We start with the parent sequence, a nanobody, and how it sits on its target, a thioredoxin-related protein from Desulfobotulus. All the structures and binding outcomes I describe are computer predictions; none has been measured.

The target chain: MQVFRMMTVSFLLFWTASAALAGDEIVWLSKDQAVERAAAEGKKIYYYFYTPSCPSCQIMGENTLKDPEVIRMLNASFFSTRVHAAQNRAQAESLGVTLVPTSIFFSAEGEEISRQSGYLPPDEFVEVLKKADVEK
The starting nanobody: QVQLQESGGGLVQAGGSLRLSCAASGTIFSDKAMGWYRQAPGKERELVAGISSSGTTAYADSVKSRFTISRDNAKNTVYLQMNSLKPEDTAVYYCAADTGNIDDSNYWGQGTQVTVSS

In silico complex, binder last:
Amino acid sequence: MQVFRMMTVSFLLFWTASAALAGDEIVWLSKDQAVERAAAEGKKIYYYFYTPSCPSCQIMGENTLKDPEVIRMLNASFFSTRVHAAQNRAQAESLGVTLVPTSIFFSAEGEEISRQSGYLPPDEFVEVLKKADVEK
Amino acid sequence: QVQLQESGGGLVQAGGSLRLSCAASGTIFSDKAMGWYRQAPGKERELVAGISSSGTTAYADSVKSRFTISRDNAKNTVYLQMNSLKPEDTAVYYCAADTGNIDDSNYWGQGTQVTVSS
Repeated sequence: MQVFRMMTVSFLLFWTASAALAGDEIVWLSKDQAVERAAAEGKKIYYYFYTPSCPSCQIMGENTLKDPEVIRMLNASFFSTRVHAAQNRAQAESLGVTLVPTSIFFSAEGEEISRQSGYLPPDEFVEVLKKADVEK
Repeated sequence: QVQLQESGGGLVQAGGSLRLSCAASGTIFSDKAMGWYRQAPGKERELVAGISSSGTTAYADSVKSRFTISRDNAKNTVYLQMNSLKPEDTAVYYCAADTGNIDDSNYWGQGTQVTVSS
């Protein structure tokens, strides 16, 4: 009875903590973590380029990137990383990123699938994610 | 050339209201995201509210439900309605127009002072 109670509480705490974190937010990884895990697990990579002073970036971050379906799709099908473009100019330049916000999708092998510059509302971004997800 | 002019700042008692206006020169801002920012002495400039060209809004947590950003594209003007003002809202408020460029961030206004007395 005590072993069952301990196992039950442990599973519930583990389950509820994971569900609360995963359901509410995109899981943002460092660039190196996203690349390494994508290669290991065969999943695509999402790069989000932004700056803090960009009004469109703030609107995207507070609306589109908080949309439950966007969060679900990104966490299920991609490894996501975000890049402060003004603080990471070499990385932005190497990918030809001159505009923010910019979303870029890569295969697990690091090949660019697609990109989208500018703010997209949730419904339009979901369509972008669907297209990026089916690309082989 | 783009110029932004803020107005409507001033001194107000805590709990009071102010409405800020930002007039843009010309009529070319209907397709740009706009923002209100503030900077208190000794602090970094922070986003207060943003509005897309289609009217989608975003707010800092500290001002949600108290502040409302809106735009009138026919007048090329953006507004910030500030209700239930608190002393911590004291700052210079700046209007900004989004350029989308990493290097050429926003077009900025000169700022308008808002002072909330307790």

In the modelled complex, CDR2 lies along a target helix, where the binder's Thr56 and Ala58 both rest against Ile59. CDR3 reaches a strand and nearby loops. There the binder's Ile102 sits among Ala85, Ala86, Val97, Thr98 and Val100, and Asp103 forms a salt bridge with the target's Arg89. Between the two, the binder's Asp98 hydrogen-bonds to Ser56, and framework Tyr37 reaches Ser53 and Pro55.

The first candidate carries G50L, S52F, A58R and S105K. In the parent, Gly50 and Ser52 only graze the target's Ile59, Ala58 nestles against Gln58, Ile59 and Glu62, and Ser105 brushes Ser53. This variant is likely to bind the target far less avidly than the parent, which stays in place. The model offers no trustworthy pose, so the new contacts are unknown. Three small CDR2 residues become large ones at once, so crowding is a reasonable guess.

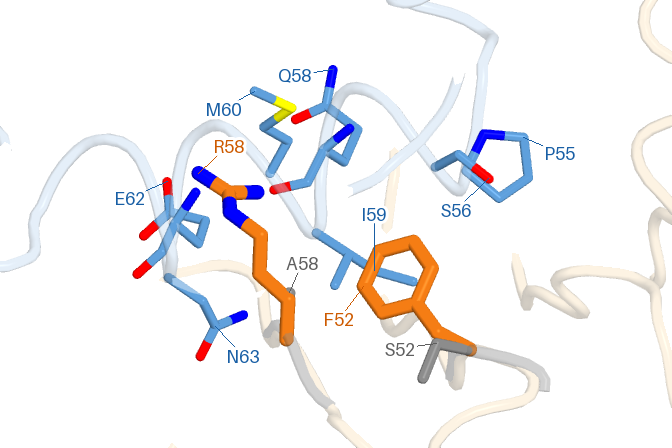
A58R and S52F, laid onto the earlier design's pose, near the target's Pro55, Ser56, Gln58, Ile59, Met60, Glu62 and Asn63. These views use one predicted model apiece and draw its polar contacts as dashes; the text follows the consensus of the predictions, so the two can differ.

The next candidate pairs G50D with D103V. Gly50 lightly meets the target's Ile59, while Asp103 holds the salt bridge with Arg89. Its predicted standing against the parent: it underperforms by a wide margin, and neither substitution is kept. Again there is no reliable pose. Valine has no charge, so Arg89 probably loses its partner, though G50D may share the blame.

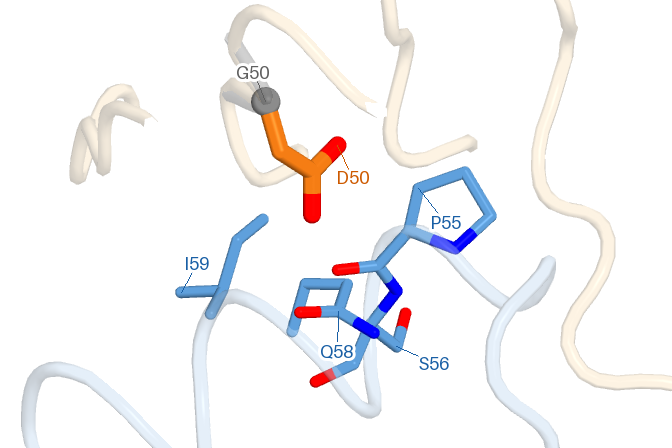
G50D, laid onto the earlier design's pose, near the target's Pro55, Ser56, Gln58 and Ile59.

Now T56I, I102V, S105T and N106L. Thr56 touches the target's Ile59, Asn63 and Tyr119; Ile102 fills its strand site; Ser105 grazes Ser53; and Asn106 hydrogen-bonds to the backbone of Ser53. On predicted binding, the advantage goes to the parent, which remains. Ile56 keeps Ile59 and Tyr119, Val102 still sits against the strand, and Leu106 swaps the hydrogen bond for contact with Ser53 and Pro55. Asp104 gains hydrogen bonds to Thr51 and Ser53, but Asp103 loses its salt bridge with Arg89, which may be the main cost.

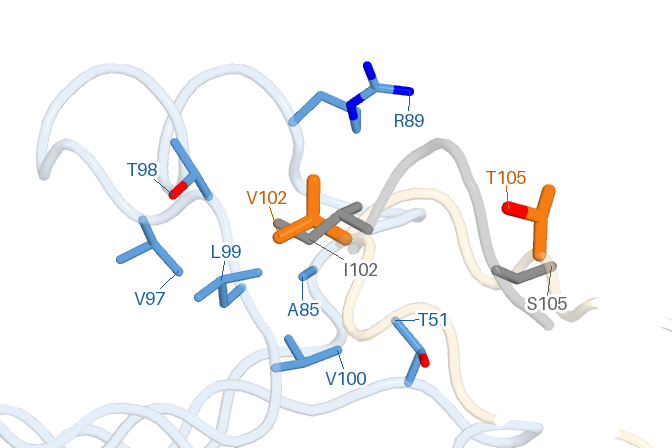
I102V and S105T near the target's Thr51, Ala85, Arg89, Val97, Thr98, Leu99 and Val100.

Another candidate combines T56I with G100S, N101P and D104L. Here Gly100 shares a backbone-to-backbone hydrogen bond with the target's Val100, Asn101 skims Thr98 and Leu99, and Asp104 has no steady contact. The set is expected to weaken the complex, so the parent stands. Ile56 now meets only Tyr119. Ser100 bonds to the backbone of Thr98 instead, Pro101 gains contact with Thr98, Leu99 and Val100, and Leu104 finds nothing. These mixed gains and losses don't clearly explain the result.

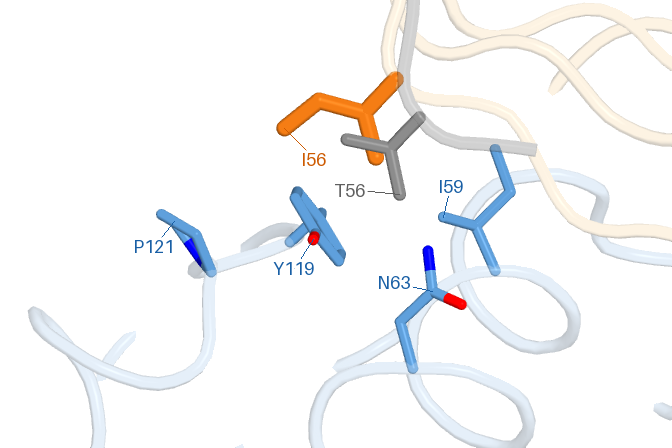
T56I near the target's Ile59, Asn63, Tyr119 and Pro121.

Next come S52G, T56W, S105K and N106Q, at positions whose parent contacts we have met. The predicted verdict is detrimental, and the parent is unchanged. The whole pose shifts. Trp56 covers the target's Ser56, Ile59 and Tyr119, and Gln106 keeps the bond to Ser53's backbone and adds contact with Pro55. Gly52 touches nothing steadily, and Lys105 only grazes Ser53. Meanwhile Tyr37 gives up its hydrogen bond to Ser53's backbone, and Thr57 its backbone bond to Asn63. Those losses plausibly outweigh the added surface.

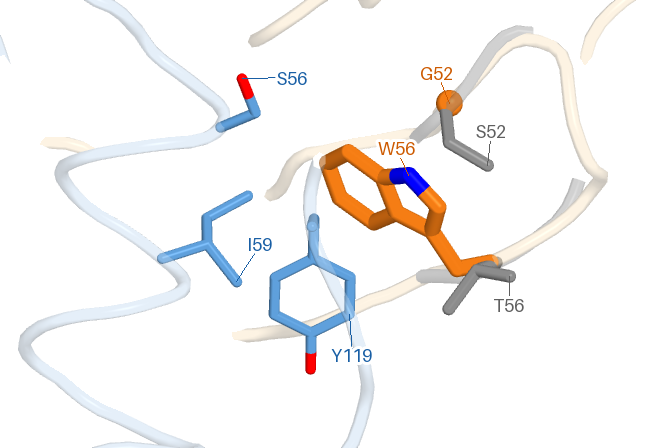
T56W and S52G, with the old binder laid onto the new pose, near the target's Ser56, Ile59 and Tyr119.

This candidate has I51V, T56H, D98Y and N106Q. Ile51 lightly touches the target's Ile59, and Asp98 sits against Pro55 while hydrogen-bonding to both the side chain and the backbone of Ser56. With these substitutions, the modelled complex shows impaired binding, and the parent is retained. Val51 and Gln106 largely preserve what was there, while His56 keeps only Tyr119. Tyr98 rests on Cys54 and Pro55 but loses both bonds to Ser56, probably because it lacks aspartate's charged group.

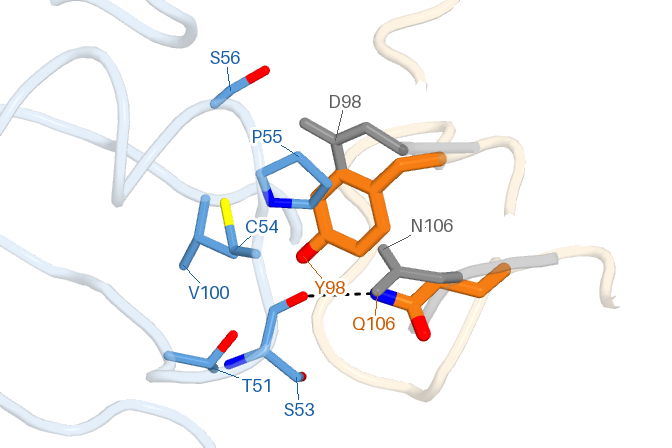
D98Y and N106Q near the target's Thr51, Ser53, Cys54, Pro55, Ser56 and Val100.

Then G50W, G100V and D103W, which alter the light Ile59 contact, the backbone pairing with the target's Val100 and the salt bridge to Arg89. This variant is likely to bind much less avidly than the parent, which we keep. No dependable pose emerges. Tryptophan, like valine earlier, can't supply the negative charge that Arg89 meets in the parent, but three changes at once leave the cause open.

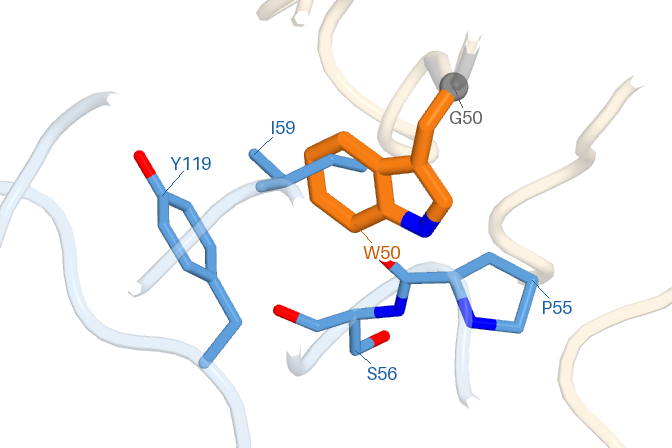
G50W, laid onto the earlier design's pose, near the target's Pro55, Ser56, Ile59 and Tyr119.

A two-substitution candidate follows: T56W with I102V. Thr56 touches the target's Ile59, Asn63 and Tyr119, and Ile102 occupies the strand site, with a backbone pairing to Thr98. Its predicted standing: it outperforms the parent, and both substitutions are carried forward. Trp56 now lies against Tyr119, Pro121 and Pro122. Val102 keeps Ala85, Val97 and Thr98, adds Leu99, and pairs with the backbone of Ala86. A broad aromatic ring suits a tyrosine and two prolines, which may explain the gain, although the pair was never separated.

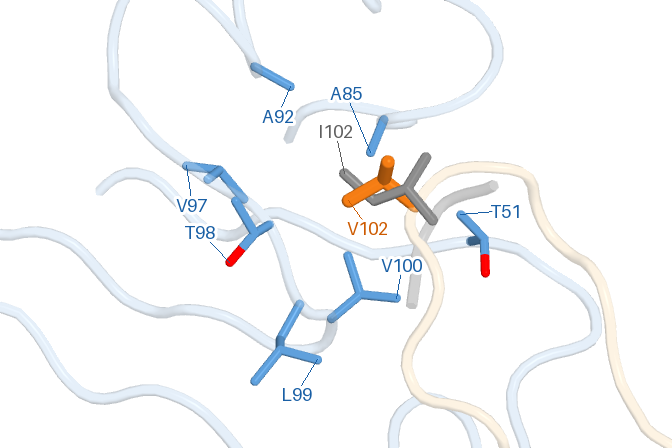
I102V near the target's Thr51, Ala85, Ala92, Val97, Thr98, Leu99 and Val100.

On this new parent we try S52T, G100W and N106P. Ser52 now touches the target's Tyr119, Gly100 pairs with Val100 through the backbone, and Asn106 bonds to Ser53's backbone and meets Pro55. The predicted advantage goes to the variant, so all three are carried forward. Thr52 reaches Ile59 as well as Tyr119, Trp100 preserves the backbone pairing, and Pro106 gives up the hydrogen bond but rests on Ser53. Asp98 also gains a bond to Ser56's backbone. Threonine's slightly larger side chain may help, but no single change can claim the credit.

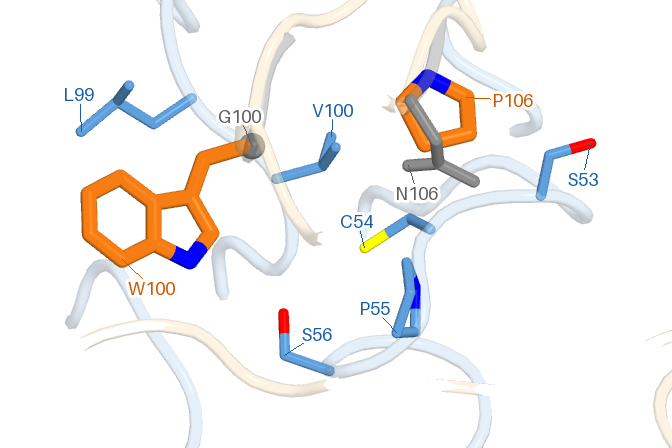
G100W and N106P near the target's Ser53, Cys54, Pro55, Ser56, Leu99 and Val100.

The next candidate has S54G and V102L. Ser54 has no steady contact, and Val102 sits against the target's Ala85, Val97, Thr98 and Leu99. The pair is expected to leave the complex essentially unchanged, and the parent is kept. Leu102 repeats valine's contacts, and Gly54 makes none. Elsewhere Trp100 loses its backbone pairing, while Asp104 and Pro106 gain contact with Pro52 and Pro55. Valine and leucine are both greasy, so a near tie is unsurprising.

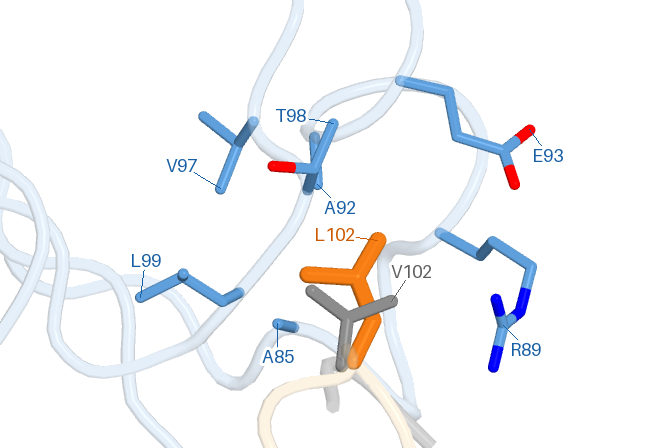
V102L near the target's Ala85, Arg89, Ala92, Glu93, Val97, Thr98 and Leu99.

Now I28T, D31I, N101R and V102L. Neither Ile28 nor Asp31 touches the target steadily, Asn101 grazes Thr51 and Val100, and Val102 is as before. The predicted verdict is beneficial, and all four are carried forward. Thr28 and Ile31 still make no steady contact, and Arg101 only skims Thr98 and Leu99. Leu102 meets Ala85 and Val100 and pairs with Thr98's backbone. Trp100 gains a hydrogen bond to Ser56 and contact with Gly118, and Tyr37 bonds to Pro52's backbone, while Asp104 loses its bonds to Thr51 and Ser53. The new polar contacts may help, but which substitution brings them is unclear.

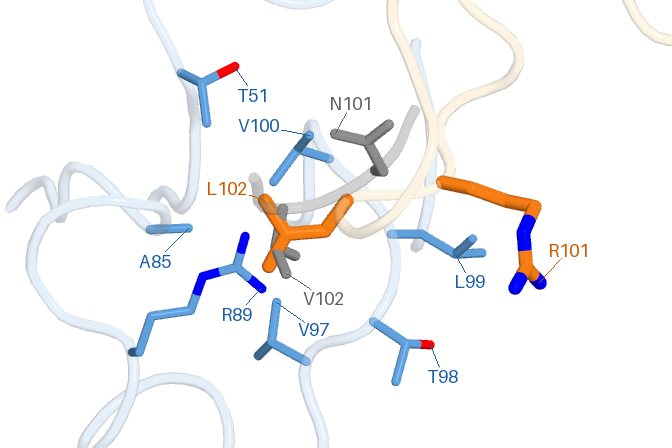
V102L and N101R near the target's Thr51, Ala85, Arg89, Val97, Thr98, Leu99 and Val100.

From here, we test G35S, W56R, A58V and D98S. Gly35 grazes the target's Pro55, Trp56 covers Tyr119, Pro121 and Pro122, Ala58 meets Ile59 and Glu62, and Asp98 holds Ser56 and touches Pro55. With these changes, the predicted complex shows severely impaired binding, and the parent remains. There is no credible pose to read. Serine lacks aspartate's charge, so the hold on Ser56 may weaken, but the other three changes are equally suspect.

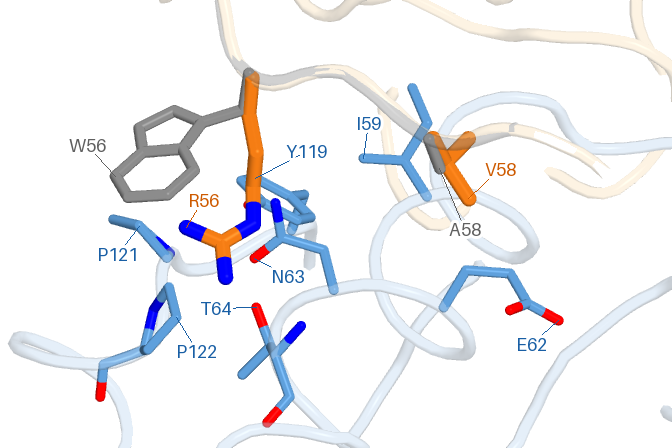
W56R and A58V, laid onto the earlier design's pose, near the target's Ile59, Glu62, Asn63, Thr64, Tyr119, Pro121 and Pro122.

Another candidate brings G50F, A58P, R101H and L102Y. Gly50 and Arg101 make only light contacts, Ala58 meets the target's Ile59 and Glu62, and Leu102 sits on Ala85 and Val100. This variant is likely to bind far less avidly than the parent, which is kept. Yet the new residues touch plenty: Phe50 meets Pro55 and Ile59, Pro58 meets Ile59 and Tyr119, His101 meets Leu99, and Tyr102 spreads from Ala85 to Val100, including Arg89. Ala33 loses Pro55 and Ser56, and Tyr37 its bond to Pro52's backbone. The contacts alone don't account for so large a drop.

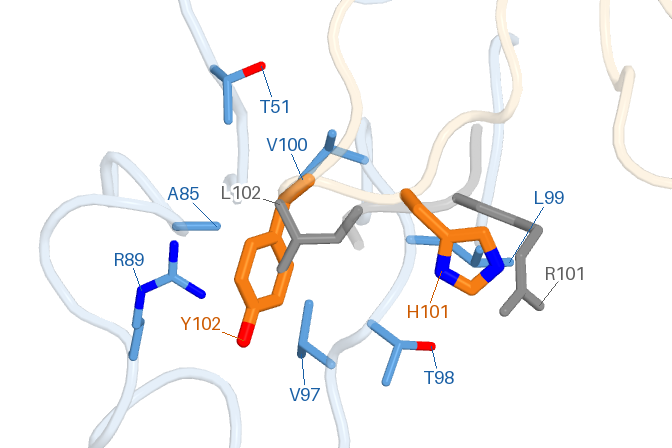
L102Y and R101H near the target's Thr51, Ala85, Arg89, Val97, Thr98, Leu99 and Val100.

Consider W56I with R101L. Trp56 spans the target's Tyr119, Pro121 and Pro122, while Arg101 skims Thr98 and Leu99. Predicted standing: it underperforms the parent badly, and neither change is kept. Ile56 reaches only Tyr119, and Leu101 only grazes Thr98. Trp100 also loses its hydrogen bonds to Ser56 and Val100. Isoleucine is smaller and not aromatic, so it probably can't cover the two prolines.

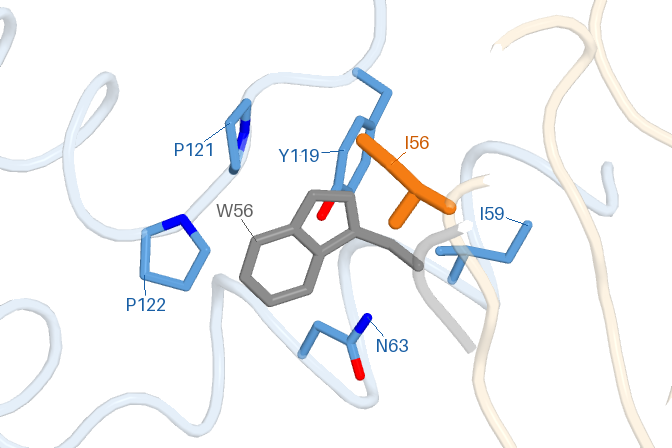
W56I near the target's Ile59, Asn63, Tyr119, Pro121 and Pro122.

Next, M34L, G50S, D98G and L102M. Met34 and Gly50 lightly touch the target's Pro55 and Ile59, respectively; Asp98 holds Ser56, and Leu102 sits on Ala85 and Val100. The predicted advantage lies heavily with the parent, which stays. No pose can be trusted here. Glycine has no side chain with which to hold Ser56, a likely part of the problem, though not an isolated one.

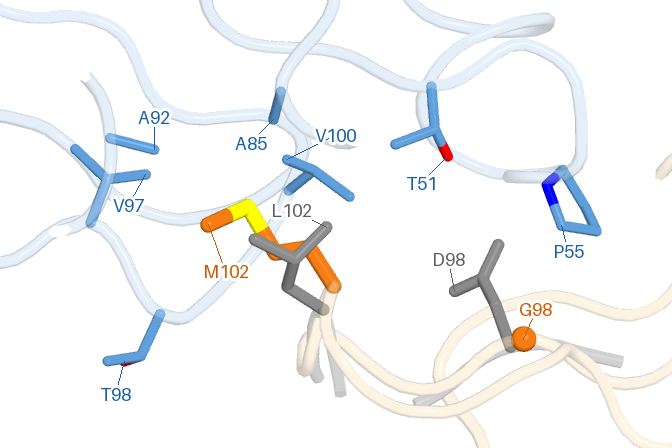
L102M and D98G near the target's Thr51, Pro55, Ala85, Ala92, Val97, Thr98 and Val100.

This candidate joins A33W, G35M, Y59K and W100E. Ala33 rests on the target's Pro55 and Ser56, Gly35 grazes Pro55, Tyr59 grazes Glu62, and Trp100 covers Leu99, Gly118 and Tyr119 while bonding to Ser56 and Val100. The set is expected to weaken the complex greatly, so the parent holds. Trp33 meets Ser56, Ile59 and Tyr119, Met35 meets Pro55 and Ile59, and Lys59 has no steady contact. Glu100 keeps its hydrogen bonds and adds one to Tyr119's backbone, but no longer covers Leu99. Tyr37 loses its bonds to the backbones of Pro52 and Ser53, a plausible cost of the larger neighbours.

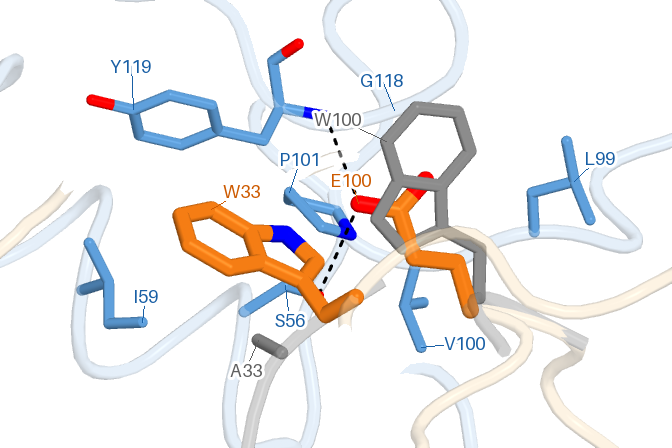
W100E and A33W near the target's Ser56, Ile59, Leu99, Val100, Pro101, Gly118 and Tyr119.

So the best design is the parent that emerged with I28T, D31I, N101R and V102L, built on the two earlier advances. It is predicted to bind far better than the starting nanobody.

The best design: QVQLQESGGGLVQAGGSLRLSCAASGTTFSIKAMGWYRQAPGKERELVAGITSSGWTAYADSVKSRFTISRDNAKNTVYLQMNSLKPEDTAVYYCAADTWRLDDSPYWGQGTQVTVSS

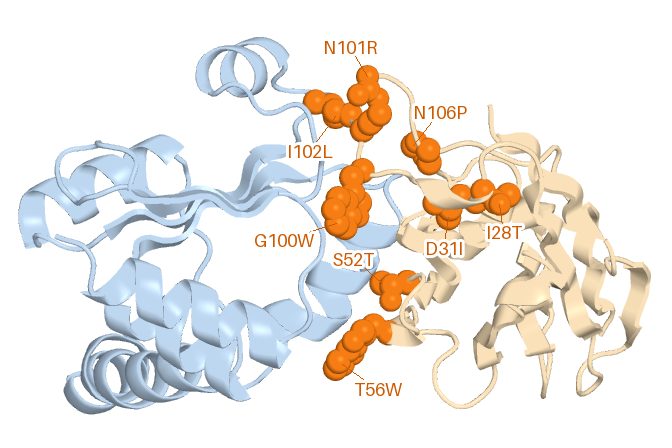
The whole final complex, with the target in pale blue, the binder in pale orange, and the side chains that differ from the start as orange spheres.

What does this target want from a binder? The predictions favor a broad aromatic at binder position 56, against the target's Tyr119, Pro121 and Pro122. Isoleucine, histidine and arginine there all appear in losing sets, though tryptophan also appears in one. They favor aspartate at 98 to hold Ser56, and at 103 to meet Arg89; every set replacing either one loses. Position 102 wants a greasy, mid-sized side chain: valine and leucine both serve, while tyrosine and methionine appear only in sets that fall far behind. Tryptophan at 100 looks favorable, combining a broad surface with backbone pairing to Val100. Threonine at 52 and proline at 106 belong to the same winning set, so their separate worth is unknown.

Where the fit is close, the predictions favor restraint. Keep glycine at 50 and alanine at 58, since every set changing either falls far behind, and be wary of bulk at 33 and 35. Most of these changes came in company, so each lesson is a lead to test one substitution at a time.